# Side-chain swaps in a minibinder against 5-carboxymethyl-2-hydroxymuconate Delta-isomerase

The target is 5-carboxymethyl-2-hydroxymuconate Delta-isomerase from Gammaproteobacteria.

Target sequence: MPHIVLEYSDNIAEDFEVKEMFFELHNALMKLWAFKKQDFKSRAIEYNTYFIGDGEEKNAFAALQIQIMSGKTDEEKMDISKASLEILKKYCKNTLLEKEASISVQILEIDKKNYSRIQS

Starting binder sequence: NSDEEFRRLERESQLEELKSSTDQGEYDFVIQLADKLMVKYGDDPEFVAQLQQAKDRAEAGRAAAAQ

Co-folded model of the target and the binder:
Amino acid sequence: MPHIVLEYSDNIAEDFEVKEMFFELHNALMKLWAFKKQDFKSRAIEYNTYFIGDGEEKNAFAALQIQIMSGKTDEEKMDISKASLEILKKYCKNTLLEKEASISVQILEIDKKNYSRIQS
Amino acid sequence: NSDEEFRRLERESQLEELKSSTDQGEYDFVIQLADKLMVKYGDDPEFVAQLQQAKDRAEAGRAAAAQ
């Protein structure tokens, strides 16, 4: 069920191999929790218009949002967040060294009572 | 106060990420990032000392891996 969104500024130092990062991320999450490969819906968007802090060109961000069904404890959500950051920071090493970067992961809960889906 | 608590938690998170990267064998990355952060946070001697410790651990890990 996880919906995953990566948003990032176009001044990050890496050429993102986004599909490789998502593949690694999905595998890491499946090792720790009962997610199934086919449940992940991951996508990314690169921003060419943004303003961070004082607006200097060295300011960068990569923000990963992981939307999961409600019911996990705060500790479980923190574990998911930390495992995901391990993957994201590997793909952002040069950005962390060369830019003034914020690399983050946020867990958002989807309310079970308000979620509808159809599959084929 | 909440501003001081947030900064403390943020610094703890930074140190945890450096430790985690060292555990993953990313020694040169940790050494370089710790150096950068020590300059950036140079007015916080306690945090600089903690960053130095993280760097030392990464240097030790790199040396051991080279054996």

Every structure here is a computed model, and every binding outcome is a prediction drawn from such models rather than a measurement.

## 1. M38->K

The first candidate swaps M38, a helix 2 residue of the binder with no lasting target contact, for lysine. Under M38->K, predicted affinity holds steady. The lysine also finds no partner, so its charge probably has little to act on. The starting design remains the running best.

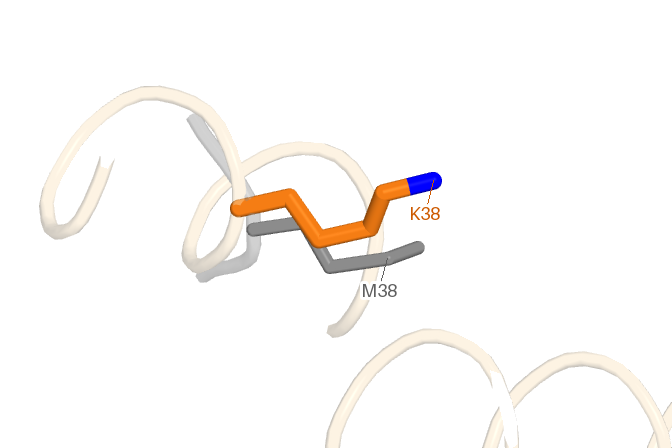
M38->K, with no target residue near enough to draw; close-ups show the old side chain in gray, the new one in orange and target residues in blue. Only one of the repeated predictions is pictured each time, with dashes for its possible hydrogen bonds; a bond that most other predictions lack is treated as absent in the text.

## 2. S13->I

S13, in the binder's helix 1, has no steady contact with the target. The modeled interaction between the target and the S13->I variant benefits greatly. Isoleucine packs against target K82. Lysine carries a long hydrocarbon stem beneath its charged tip, and the larger, nonpolar side chain probably covers surface that serine leaves bare. This candidate becomes the running best.

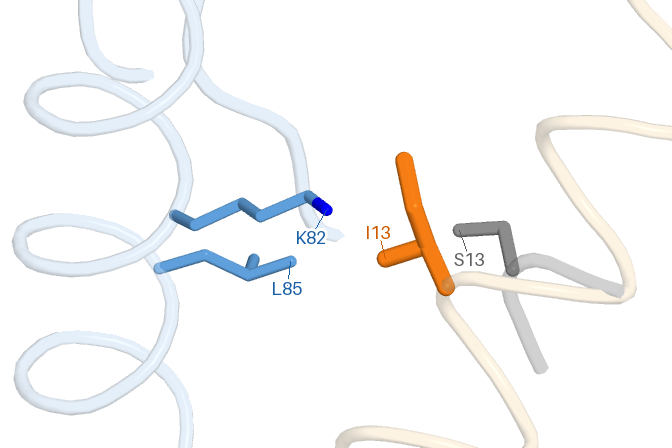
S13->I with target K82 and L85.

## 3. Q50->N

Q50, in the binder's helix 3, does not engage the target. With Q50->N, the binder is predicted to bind far less avidly, and no reliable bound arrangement emerges. The contacts do not explain this. Asparagine suits helices less well than glutamine, so an effect on the binder's own fold is possible. Q50 stays.

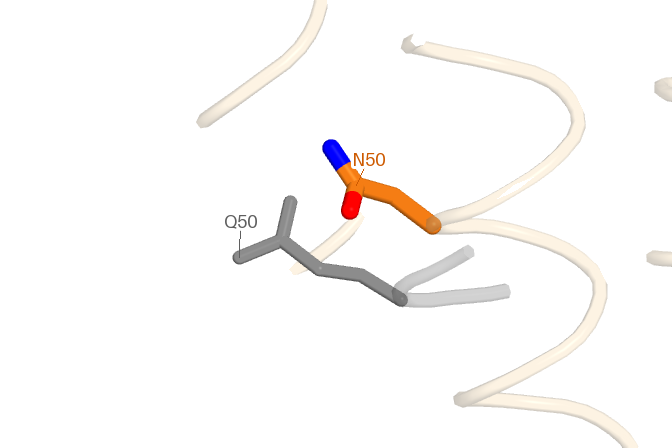
Q50->N, with no target residue close enough to show.

## 4. K36->F

From helix 2, binder K36 hydrogen-bonds to the backbone of target L96, L97 and K99 and forms a salt bridge with target E100. Under K36->F, predicted affinity falls sharply. The model cannot place the variant with confidence. The lysine sits where a target helix ends, a site that typically exposes backbone carbonyls, and phenylalanine can neither donate hydrogen bonds to them nor pair with the glutamate. That is the likely cost, and K36 is kept.

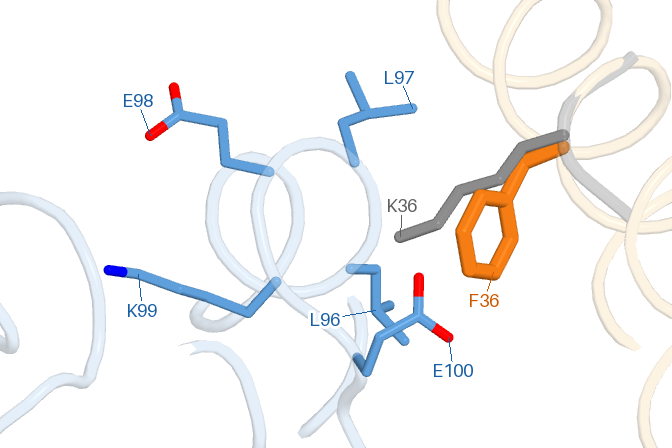
K36->F, laid onto the earlier design's pose, with target L96, L97, E98, K99 and E100.

## 5. S21->I

S21, in the binder's helix 1, hydrogen-bonds to target K89. The computed interaction between the target and the S21->I variant suffers badly, and its docking becomes uncertain. Isoleucine lacks the hydroxyl and may also crowd the site. Nonpolar bulk beside a lysine, helpful at binder position 13, seems a poor trade where it displaces a hydrogen bond. Serine is retained.

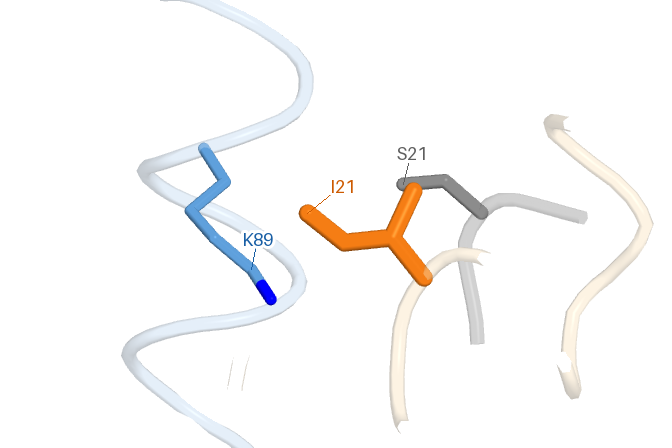
S21->I beside target K89.

## 6. Q24->E

In the running best, Q24 of binder helix 1 hydrogen-bonds to target E86. With Q24->E, the binder is expected to bind about as before. The hydrogen bond gives way to neighboring negative charges, yet there is no clear penalty, perhaps because water screens them. The swap is not carried forward.

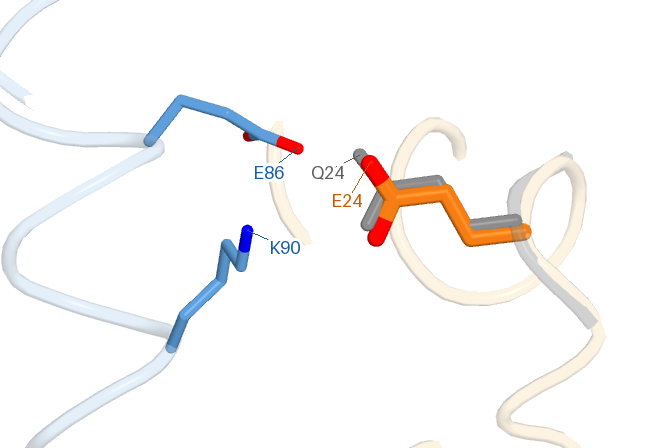
Q24->E with target E86 and K90.

## 7. E17->Q

Binder E17, in helix 1, packs against target L85, E86 and K89. It has a salt bridge and a backbone hydrogen bond with K89, but its charge lies close to the like charge of E86. Under E17->Q, predicted affinity goes up.

Glutamine keeps the packing and the backbone bond, replaces the salt bridge with a hydrogen bond to K89, and adds another to the backbone of target K82. The amide can donate as well as accept hydrogen bonds, and it removes the repulsion from E86, which together probably outweigh the lost ion pair. This candidate, which also carries I13, becomes the running best.

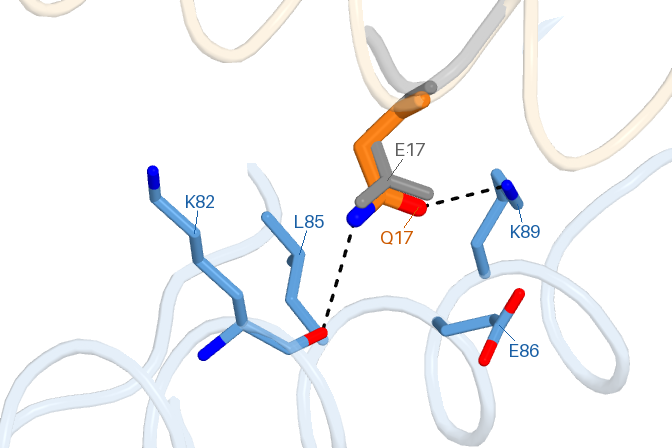
E17->Q among target K82, L85, E86 and K89.

## 8. E26->D

E26, in a binder loop, forms a salt bridge with target K93. The modeled interaction between the target and the E26->D variant is essentially unaffected. Aspartate makes the same bridge, suggesting that the loop and the flexible lysine can accommodate a shorter acid. The running best keeps E26.

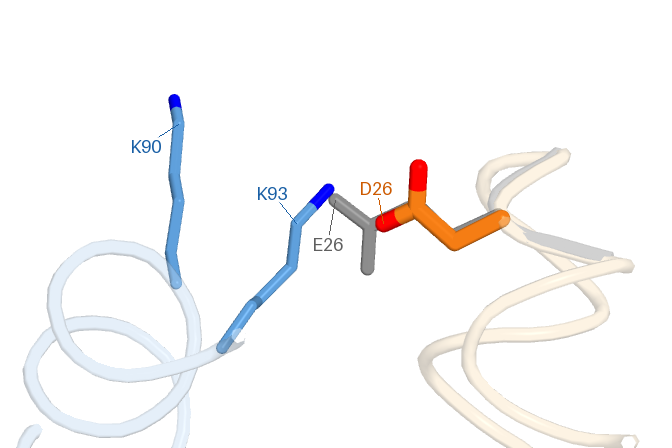
E26->D with target K90 and K93.

## 9. Q24->A

This candidate trims binder Q24, a hydrogen-bond partner of target E86, to alanine. With Q24->A, the binder is predicted to bind much as it did. Alanine makes no stable contact. Since glutamate is also tolerated here, the glutamine's bond appears to contribute little. The running best is unchanged.

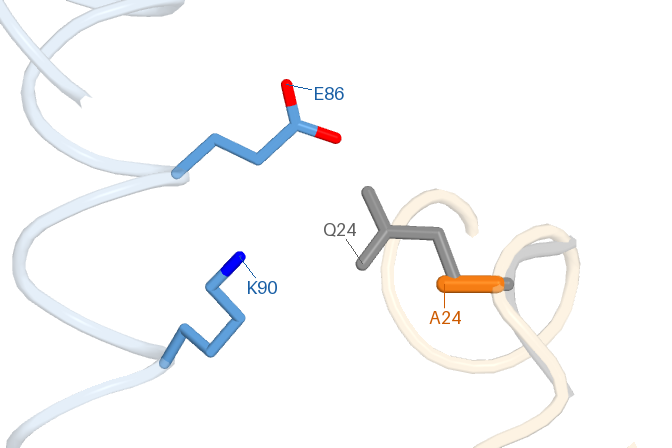
Q24->A near target E86 and K90.

## 10. F29->L

F29, in the binder's helix 2, rests against target K89, K93, L96 and L97, a patch of leucines and lysine stems. Under F29->L, computed affinity drops steeply. Leucine still touches K93 and L97 but loses K89 and L96. Being nonpolar is apparently not enough, and the breadth of the ring may be needed to span the patch. F29 stays.

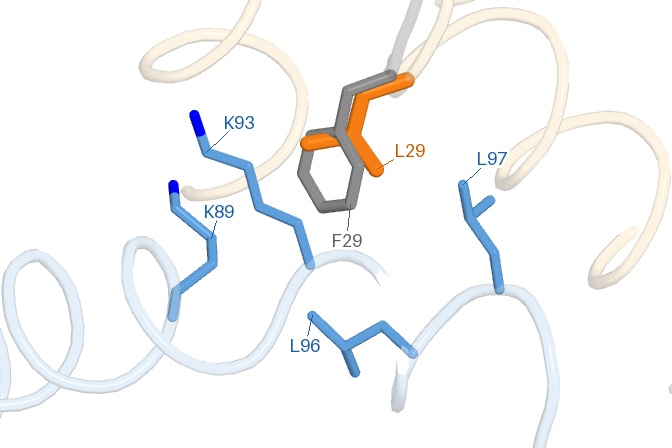
F29->L against target K89, K93, L96 and L97.

## 11. F29->Y

The next swap adds a hydroxyl to binder F29, the ring lying on target K89, K93, L96 and L97. The predicted interaction between the target and the F29->Y variant suffers, though less than with leucine. Tyrosine packs only on K93 and L97, and binder Q17 loses its packing on target L85. The ring may retain some value while the hydroxyl forces a shift that reaches helix 1. The swap is set aside.

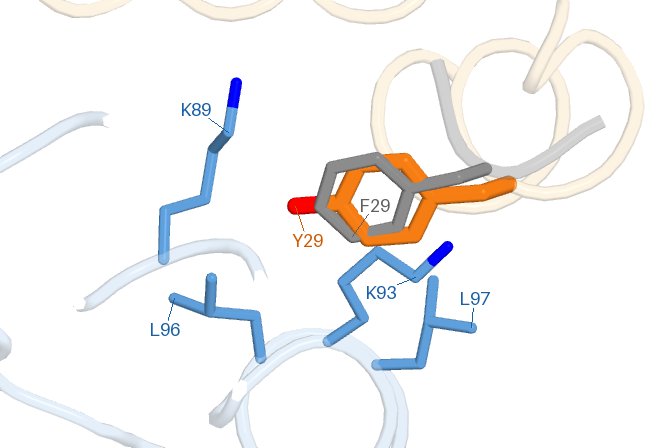
F29->Y with target K89, K93, L96 and L97.

## 12. F29->E

Here glutamate replaces binder F29, which contacts both lysines and leucines on the target. With F29->E, the binder is expected to bind far less avidly. Glutamate merely grazes target L97, and binder Q32 loses its own packing on that residue. No salt bridge forms with target K89 or K93, which suggests that they offer this position a packing surface more than a charge. Phenylalanine is kept.

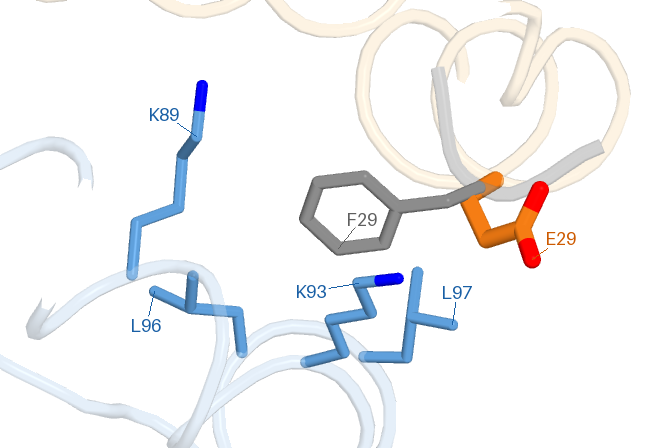
F29->E near target K89, K93, L96 and L97.

## 13. K36->Y

Tyrosine now replaces binder K36, which bonds to target E100 and the backbone of target L96, L97 and K99. Under K36->Y, predicted affinity goes down a long way. As with phenylalanine, no dependable complex results. A hydroxyl on a rigid ring probably cannot stand in for a flexible, charged group that serves several acceptors at once. The lysine remains.

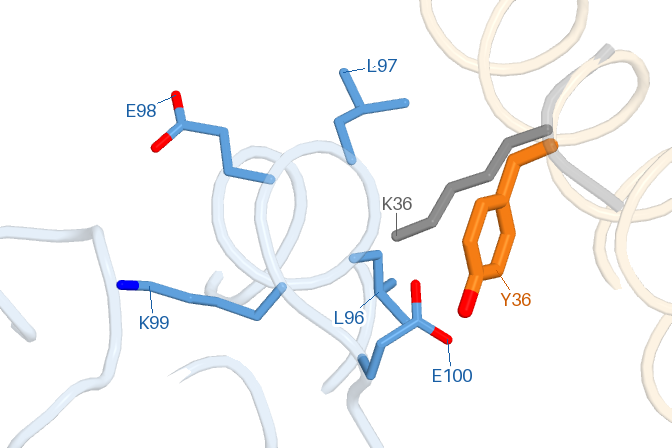
K36->Y, superposed on the earlier design's pose, with target L96, L97, E98, K99 and E100.

## 14. S20->Q

S20, in the binder's helix 1, hydrogen-bonds to target E86. The computed interaction between the target and the S20->Q variant is little changed. Glutamine packs on E86 instead, and binder Q24 also loses its hydrogen bond to that residue. Either the packing compensates or these bonds are worth little. The swap is not adopted.

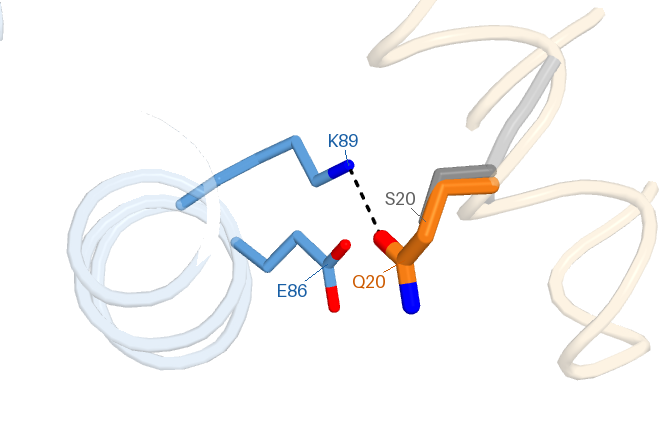
S20->Q with target E86 and K89.

## 15. F29->I

This candidate puts isoleucine in place of binder F29, over target K89, K93, L96 and L97. With F29->I, the modeled binder binds much less avidly. Only the packing on K93 survives, and binder K36 loses its salt bridge with target E100. The compact, branched side chain probably covers too little of the patch, letting helix 2 settle differently. F29 is retained.

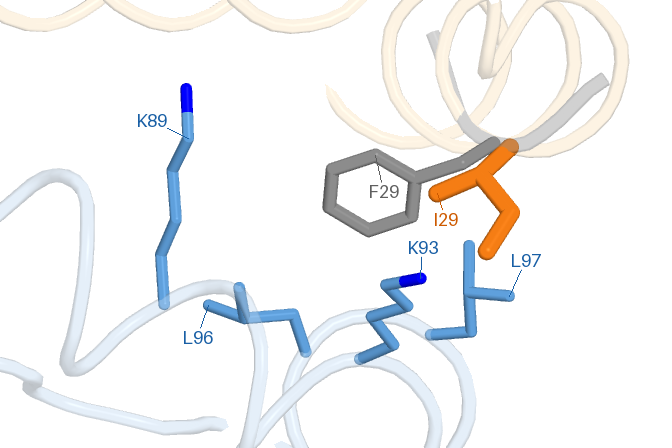
F29->I beside target K89, K93, L96 and L97.

## 16. K36->T

Threonine, short and polar, replaces binder K36, the partner of target E100 and the nearby backbone. Under K36->T, predicted affinity goes down, though less than with either aromatic swap. Threonine makes no persistent contact, and binder K40 loses its salt bridge to E100 as well. All the replacements lack lysine's charged tip, and the rings may add a problem of fit that threonine avoids. K36 stays.

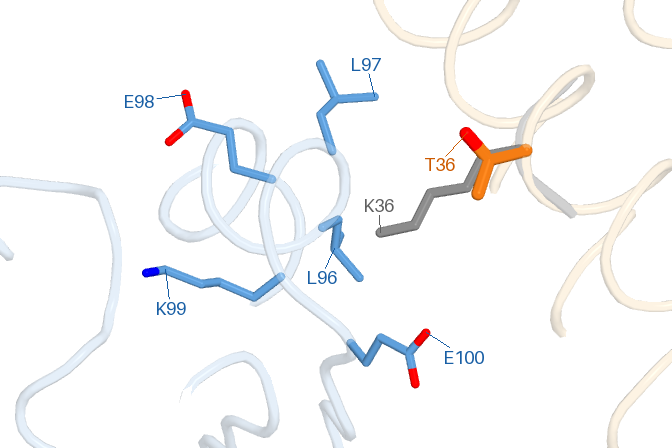
K36->T with target L96, L97, E98, K99 and E100.

## 17. E26->Q

This swap neutralizes binder E26, the loop residue paired with target K93. The predicted interaction between the target and the E26->Q variant suffers. The salt bridge is gone, and glutamine only brushes K93. Given that aspartate is tolerated, charge seems to matter more than length. The same swap helps at binder position 17, but there it also relieves a repulsion and gains a bond to the target backbone. E26 is kept.

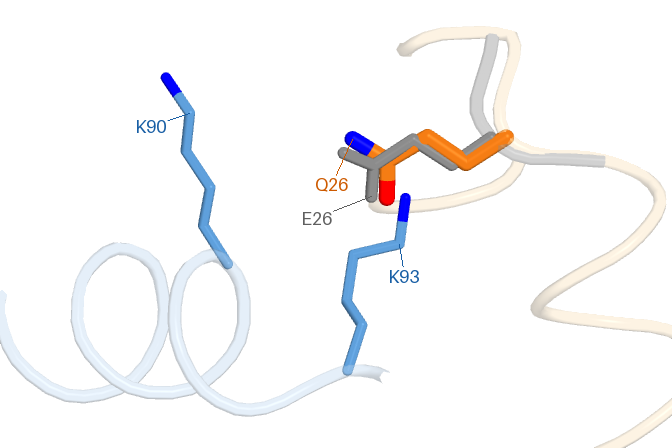
E26->Q with target K90 and K93.

## What the target wants from a binder

The best design overall is candidate 7, which combines S13->I with E17->Q and is predicted to bind far better than the start, through a confidently modeled interface.

Final binder sequence: NSDEEFRRLEREIQLEQLKSSTDQGEYDFVIQLADKLMVKYGDDPEFVAQLQQAKDRAEAGRAAAAQ

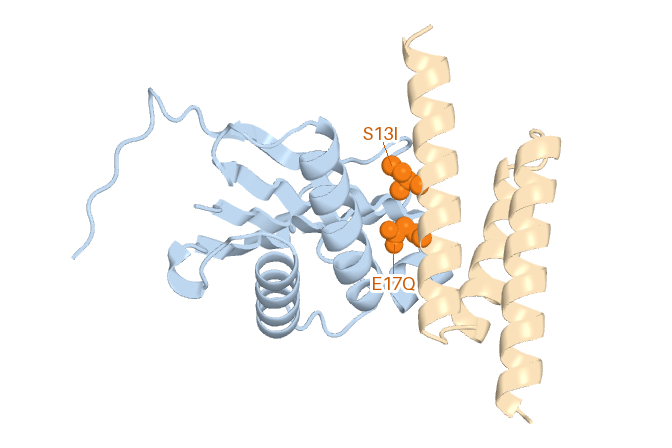
The whole final complex, with the target in pale blue, the binder in pale orange and the side chains that differ from the start as orange spheres.

Along binder helix 1, the predictions favor a nonpolar side chain such as isoleucine at position 13, against target K82. They favor a neutral amide at 17, between target E86 and K89, and a small hydrogen-bonding serine at 21, facing K89. Binder positions 20 and 24, beside E86, appear more forgiving.

Farther along the binder, they favor an acid of either length at 26 for target K93. Position 29 does best with phenylalanine across target K89, K93, L96 and L97, and position 36 with lysine to meet target E100 and the adjacent backbone. Binder E16, Q32 and K40 contact target K82, L97 and E100 respectively, but no swap tests their importance.

The predictions argue against shrinking the ring at binder position 29 or adding polarity to it, removing the charge at 26 or 36, and placing isoleucine at 21. They also disfavor asparagine at 50, a reminder that a residue with no target contact is not always free to change.